The target was a putative zinc ribbon domain-containing protein from Vagococcus salmoninarum.

Target sequence: MDKNCQSCGMPLIKKGQSQQGTEKDQSLSWHFCHLCYLDGAFCAPEMTMEEMLTIGKVGIQESNNHPLVKKLMIWGYPFQLKKLKRWQA

The binder was a nanobody (VHH), starting from this sequence: EVQLVESGGGLVQTGDSLRLSCAASGSTLTIIIMAWFRQAPGKQRELVARVILTGTIGYADFAKVRFTISRDTAKQTVYLQMSSLRPEDTAVYYCAVINYGGVYWGQGTQVTVSS

Backbone model:
């Protein structure tokens, strides 16, 4: 199982709780989170990496982290996103 | 926490048009995706249309020609304009909203298209 969602980068396990999406048979996805992936398909399959970058930065800003940590996470996010399986083809 | 109010369903005739509305309230997080799904009796729930935060819209193949999704960002409301309705469009139509807190579903609104 991947540690982070291979679409948006969020952790697949948070504080012992699964954030995994679902396959068509309702089993848990090994690669994608429930916000990106449902019933074996991406929630927005036509989304570009640039759109995901915009959306993911919103999520980082809304997270419960210190402002400096958020700034560092946003600065690193484009590099993280490029390495995720969804965006590498 | 996110509340969804769906409206606009009903009984109509083949060839009629309907406009569904879904107003979201109570979201303290930015809404990422607003979408319409439908579920006909005995079938699995299926996507109809979605709009993402950046404005990009996606449709299921059956909806591309006859249905139009739109969003009023100021009202946090999504619409589904359905035209040239057919009996096979008969279903419960659900609004769905995604923010970073989770996926939220409306109660559904019945659309029935008679011959």
């Amino acid at each position: 199982m991947d540690k982070n969602c291979q679409s948006c980068g969020m952790p697949l396990i948070k504080k012992g709780q699964s954030q995994q999406g679902t396959e068509k048979d309702q089993s848990l996805s090994w690669h994608f989170c429930h916000l990106c992936y449902l019933d074996g398909a991406f929630c927005a399959p036509e989304m570009t990496m640039e759109e995901m970058l915009t959306i993911g930065k919103v999520g980082i800003q809304e997270s419960n982290n210190h402002p400096l940590v958020k700034k560092l996470m946003i600065w690193g996010y484009p590099f993280q996103l490029k390495k995720l399986k969804r965006w590498q083809a | 926490e996110v509340q969804l109010v769906e409206s606009g369903g009903g009984l109509v005739q083949t060839g009629d048009s309907l406009r569904l509305s879904c107003a979201a309230s109570g979201s303290t997080l930015t809404i990422i995706i607003m979408a319409w799904f439908r579920q006909a009796p005995g079938k699995q729930r299926e996507l109809v249309a979605r709009v993402i935060l950046t404005g990009t819209i996606g449709y299921a193949d059956f909806a591309k020609v006859r249905f139009t999704i739109s969003r009023d960002t100021a009202k946090q409301t999504v619409y589904l304009q359905m035209s040239s309705l057919r009996p096979e469009d008969t279903a419960v139509y659900y609004c769905a909203v995604i923010n970073y807190g989770g996926v939220y579903w409306g109660q559904g609104t019945q659309v029935t298209v008679s011959s």

Residues were numbered sequentially along each chain, not by an antibody scheme. The site combined a helical face of the target (E51, T54, I55, V58, G59 and E62) with loops around L35 and C43 to M47. All structures and binding outcomes here were predicted by computer, and none was measured.

In the starting binder, CDR1 met the helix through L29, T30 and I32. In CDR2, R50 and I52 lay against the C43 to M47 loop, L53 touched target I55, and binder T54 and T56 hydrogen-bonded to target E51. CDR3 set I98 against target L35 and C43, with Y100 spanning loop and helix. Each variant was made from the best design so far, the incumbent, and compared with it.

## G102V

Binder G102, in CDR3, only grazed target H34 and L35. Variant G102V was annotated as affinity-lowering in the prediction. The model could not place it confidently on the target, so its contacts were unknown. Valine may have crowded the target loop or restricted a backbone shape that glycine allowed.

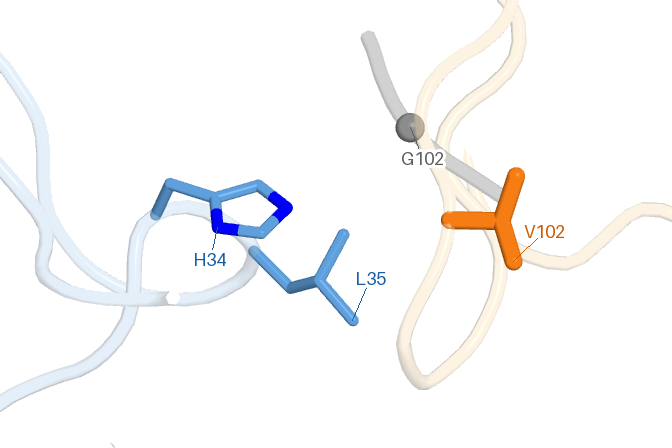
G102V near target H34 and L35, with the old side chain in gray, the new one in orange and target residues in blue. Throughout, dashed lines are the polar contacts of just the one model drawn; a bond that most other predictions lack is treated as absent in the text.

## I52K

Binder I52, in CDR2, rested against target M47. Our model suggested that I52K hindered recognition of the target. No reliable pose emerged. A flexible, charged lysine was probably a poor replacement for a compact hydrophobic group beside methionine.

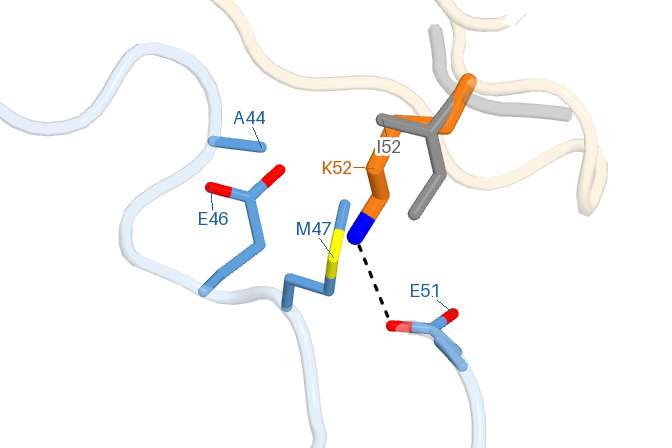
I52K with target A44, E46, M47 and E51.

## G102D

This substitution put aspartate at binder G102, which lightly brushed target H34 and L35. Per the model, binding after G102D moved downward relative to the incumbent. The bound arrangement was uncertain. Since both a hydrophobic and an acidic residue had lost ground, losing glycine seemed more important than the replacement's chemistry.

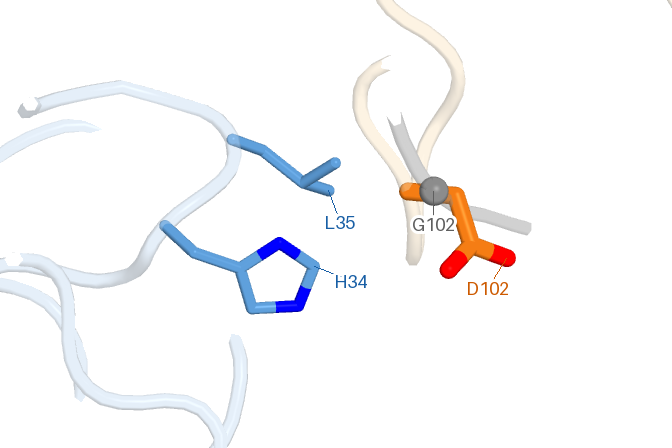
G102D beside target H34 and L35.

## N99G

Binder N99, in CDR3, had only marginal contact with target L35. The N99G substitution was predicted to compromise affinity for the target. It gave no dependable pose, and the slight original contact did not explain the loss. Asparagine may have supported the shape of CDR3, or glycine may have made the loop too mobile.

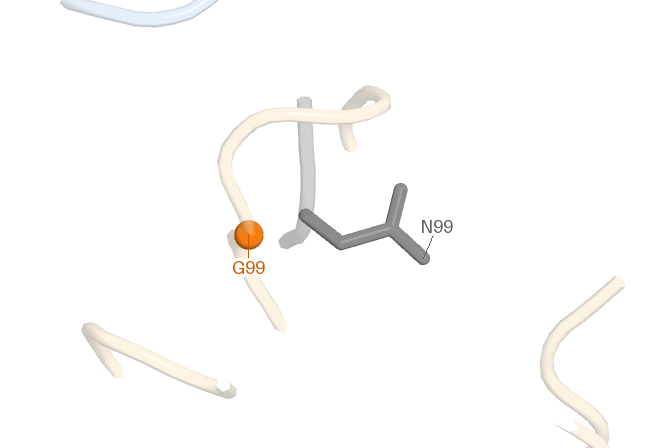
N99G, with no target residue close enough to be drawn.

## L29F

Binder L29, in CDR1, leaned on target E62. Variant L29F was annotated as affinity-preserving by the model and was not carried forward. Phenylalanine kept the E62 contact. Elsewhere, binder R45 gained a salt bridge to target D39, while binder Y100 lost its contact with target I55. These shifts may have offset each other or mattered little, and the larger ring brought no evident benefit.

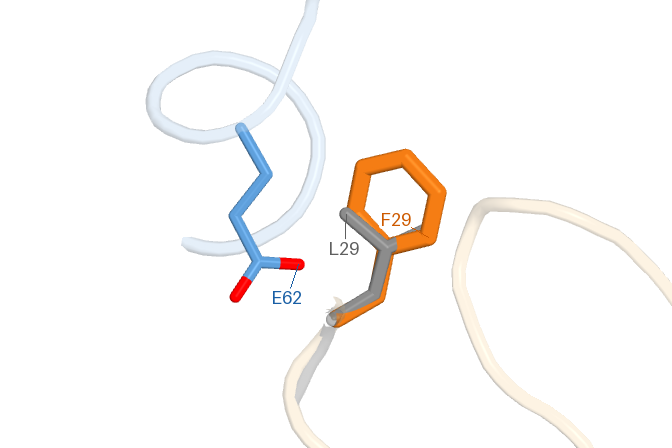
L29F next to target E62.

## T30D

Binder T30, in CDR1, lay against target V58 and hydrogen-bonded to target E62 through both backbone and side chain. Our model suggested that T30D hindered recognition. The variant's position on the target was unresolved. Aspartate lacks threonine's methyl group and hydroxyl donor, so it probably suited neither partner, and its charge may also have repelled E62.

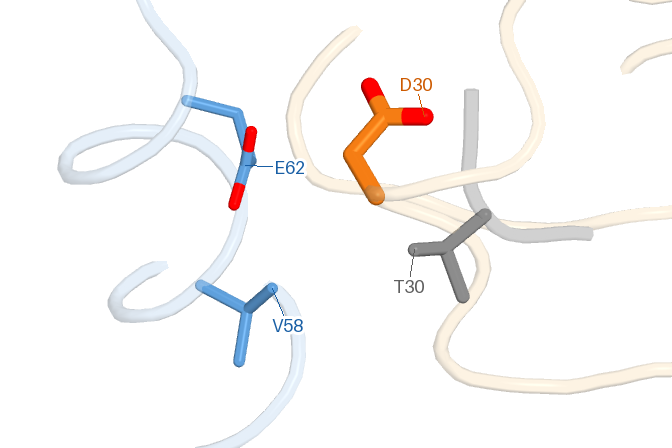
T30D with target V58 and E62.

## I52D

Aspartate replaced binder I52, the neighbour of target M47. Modelled binding after I52D fell below that of the incumbent, and no trustworthy complex was obtained. With both charge signs disfavored here, lost hydrophobic packing was a likelier explanation than any particular repulsion.

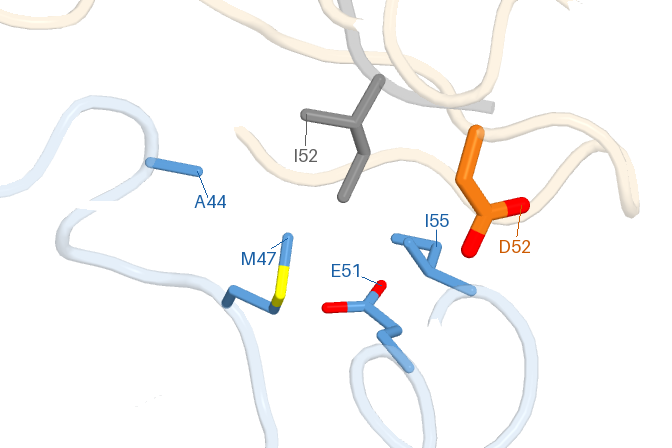
I52D among target A44, M47, E51 and I55.

## L29R

Arginine replaced binder L29, which touched target E62. The L29R substitution was predicted to leave affinity about the same, so the incumbent stayed. Arginine lay against E62 but formed no salt bridge despite the opposite charge. Leucine, phenylalanine and arginine behaved alike, suggesting a tolerant position, perhaps at the exposed rim of the interface.

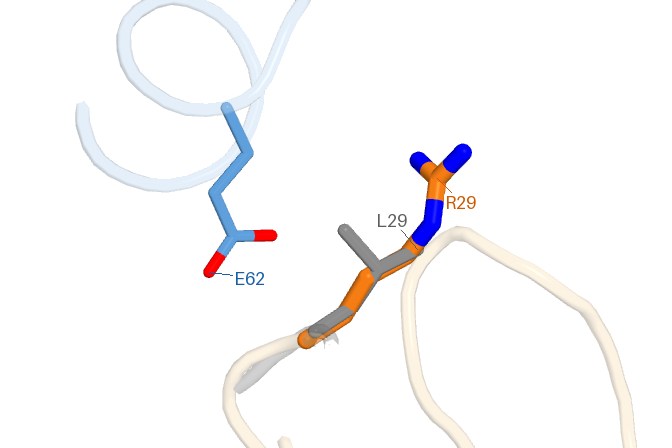
L29R next to target E62.

## I52T

This substitution exchanged binder I52, against target M47, for another beta-branched residue. Variant I52T was annotated as lowering predicted affinity. Its contacts could not be assigned with confidence. Threonine is uncharged but smaller and more polar than isoleucine, so the position appeared to need hydrophobic bulk, which branching alone did not supply.

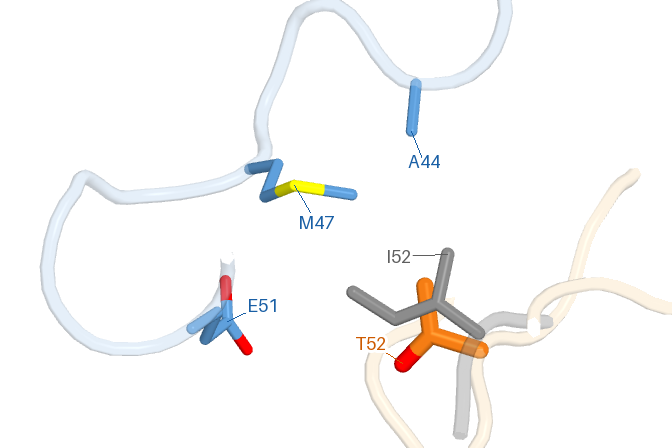
I52T laid onto the earlier design's pose, with target A44, M47 and E51.

## G102F

Phenylalanine replaced binder G102, at the fringe of target H34 and L35. Our model suggested that G102F hindered recognition of the target. It found no convincing placement. An aromatic ring can in principle pack against histidine or leucine, but here there may have been no room for it.

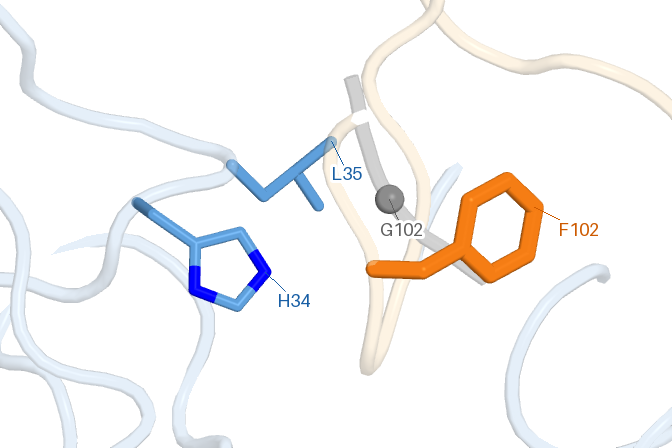
G102F beside target H34 and L35.

## G102L

Leucine was placed at binder G102, which scarcely reached target H34 and L35. Per the model, binding after G102L moved downward from the incumbent, again without a reliable pose. Valine, aspartate, phenylalanine and leucine had all fared worse, consistent with a need for glycine's small size or its backbone freedom. The results could not distinguish the two.

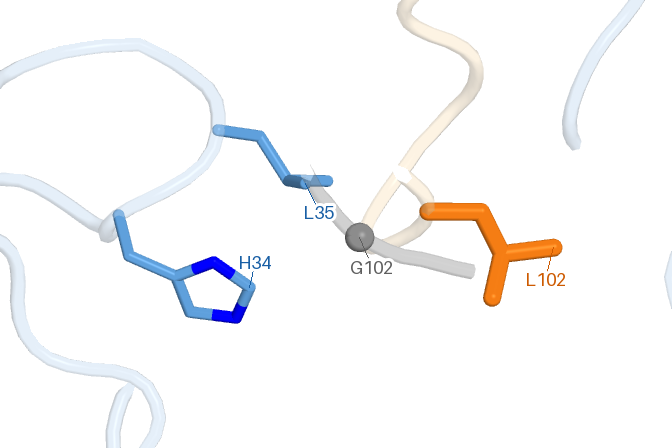
G102L beside target H34 and L35.

## T30N

Asparagine replaced binder T30, which touched target V58 and hydrogen-bonded to target E62. The T30N substitution was expected to compromise affinity. The binding geometry remained uncertain. Asparagine is neutral and can donate hydrogen bonds, so charge alone could not explain the losses at this position. Threonine's closely spaced hydroxyl and methyl groups probably matched the adjacent acidic and hydrophobic residues better than either replacement.

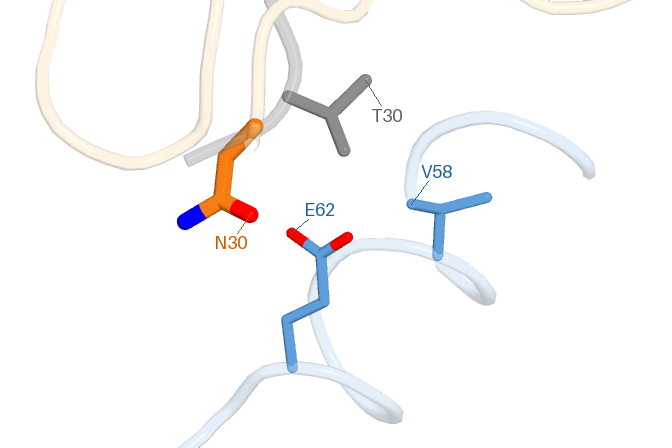
T30N with target V58 and E62.

## Y100R

Binder Y100, in CDR3, lay across target L35, I55 and G59. Variant Y100R was annotated as affinity-enhancing in the prediction and became the incumbent.

Arginine gave up L35 and I55, hydrogen-bonded to the backbone of target G59, and ran along G59, E62 and S63. Elsewhere, binder V103 came against target L35, and framework R45 formed a salt bridge with target D39. Arginine's long reach and hydrogen-bond donors probably suited the end of the helix, apparently outweighing the nearby like charge of target K14. The R45 bridge had also appeared with L29F without a net gain, so its contribution was unclear.

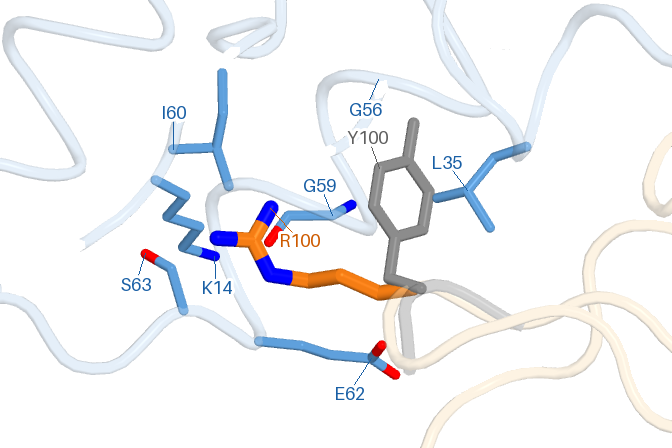
Y100R with target K14, L35, G56, G59, I60, E62 and S63.

## L53I

In the incumbent, now carrying Y100R, CDR2 residue L53 sat against target I55. Our model suggested that L53I hindered recognition, and leucine was retained. Isoleucine still touched I55, so the contacts did not explain the decline. Moving the branch closer to the backbone may have worsened the fit or strained the loop.

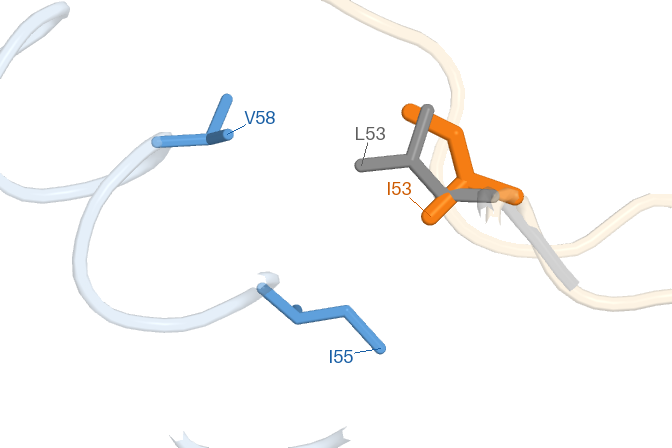
L53I with target I55 and V58.

## T28R

Binder T28, in CDR1, made only glancing contact with target E62. Per the model, binding after T28R moved downward relative to the incumbent. Arginine found no lasting partner on the target, despite the nearby glutamate. The contacts offered little explanation, although threonine may have helped to shape CDR1.

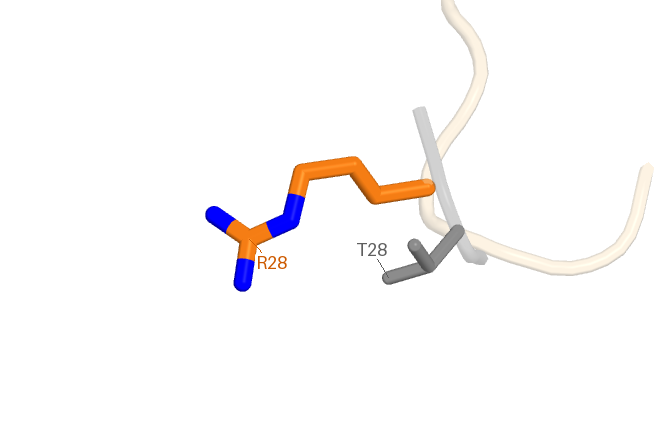
T28R, with no target residue near enough to be drawn.

## I33M

Binder I33, in CDR1, just skimmed target C43 and A44. The I33M substitution was predicted to boost affinity by a large margin, and it joined Y100R in the new incumbent. Methionine settled against target C43, while binder framework residue W105 gained contact with target L38. The longer, unbranched side chain probably filled space that isoleucine could not reach, and may have seated the binder more closely against the target loops.

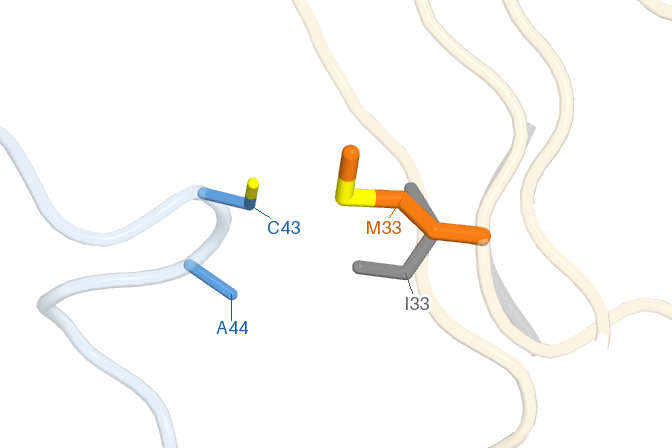
I33M beside target C43 and A44.

## The best design

The best design was I33M+Y100R. Its predicted binding was far better than that of the starting nanobody, although confidence in the modelled interface was only moderate.

Final sequence: EVQLVESGGGLVQTGDSLRLSCAASGSTLTIIMMAWFRQAPGKQRELVARVILTGTIGYADFAKVRFTISRDTAKQTVYLQMSSLRPEDTAVYYCAVINRGGVYWGQGTQVTVSS

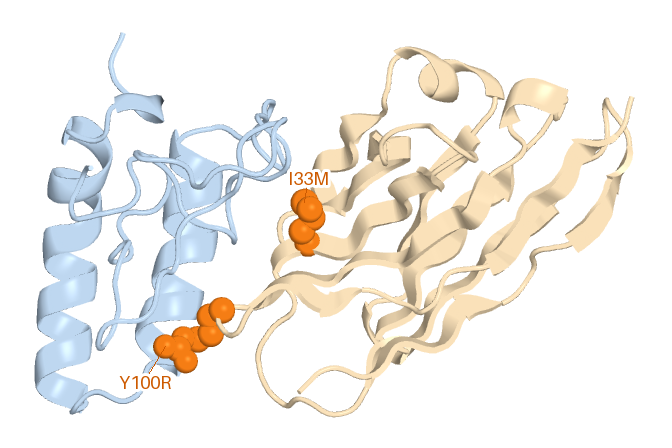
The whole final complex, with the target in pale blue, the binder in pale orange and the side chains of I33M+Y100R as orange spheres.

## What the predictions favored

Along the target helix, the predictions favored threonine at binder position 30, against V58 and E62, and leucine over isoleucine at 53, against I55. At 100 they preferred arginine to tyrosine, with a hydrogen bond to the backbone of target G59. Binder I32 also rested on target I55, and binder T54 and T56 hydrogen-bonded to target E51, but these positions were never varied.

At the target loops, the predictions favored well-fitted hydrophobic side chains: methionine at binder position 33 against C43, and isoleucine at 52 against M47. Binder R50 lay along target C43 to P45, with a hydrogen bond to the C43 backbone and a salt bridge to E46. Binder I98 and V103 covered target L35, W105 met target L38, and R45 paired with target D39. These supporting residues were likewise untested by substitution.

Binder position 29 accepted phenylalanine or arginine without predicted gain. The changes to avoid were charged or small polar residues at 52, aspartate or asparagine at 30, added bulk at 102, glycine at 99 and arginine at 28. Light contact did not mean that a position was free to change: the predictions rewarded a longer reach at 33, but favored keeping binder T28, N99 and G102.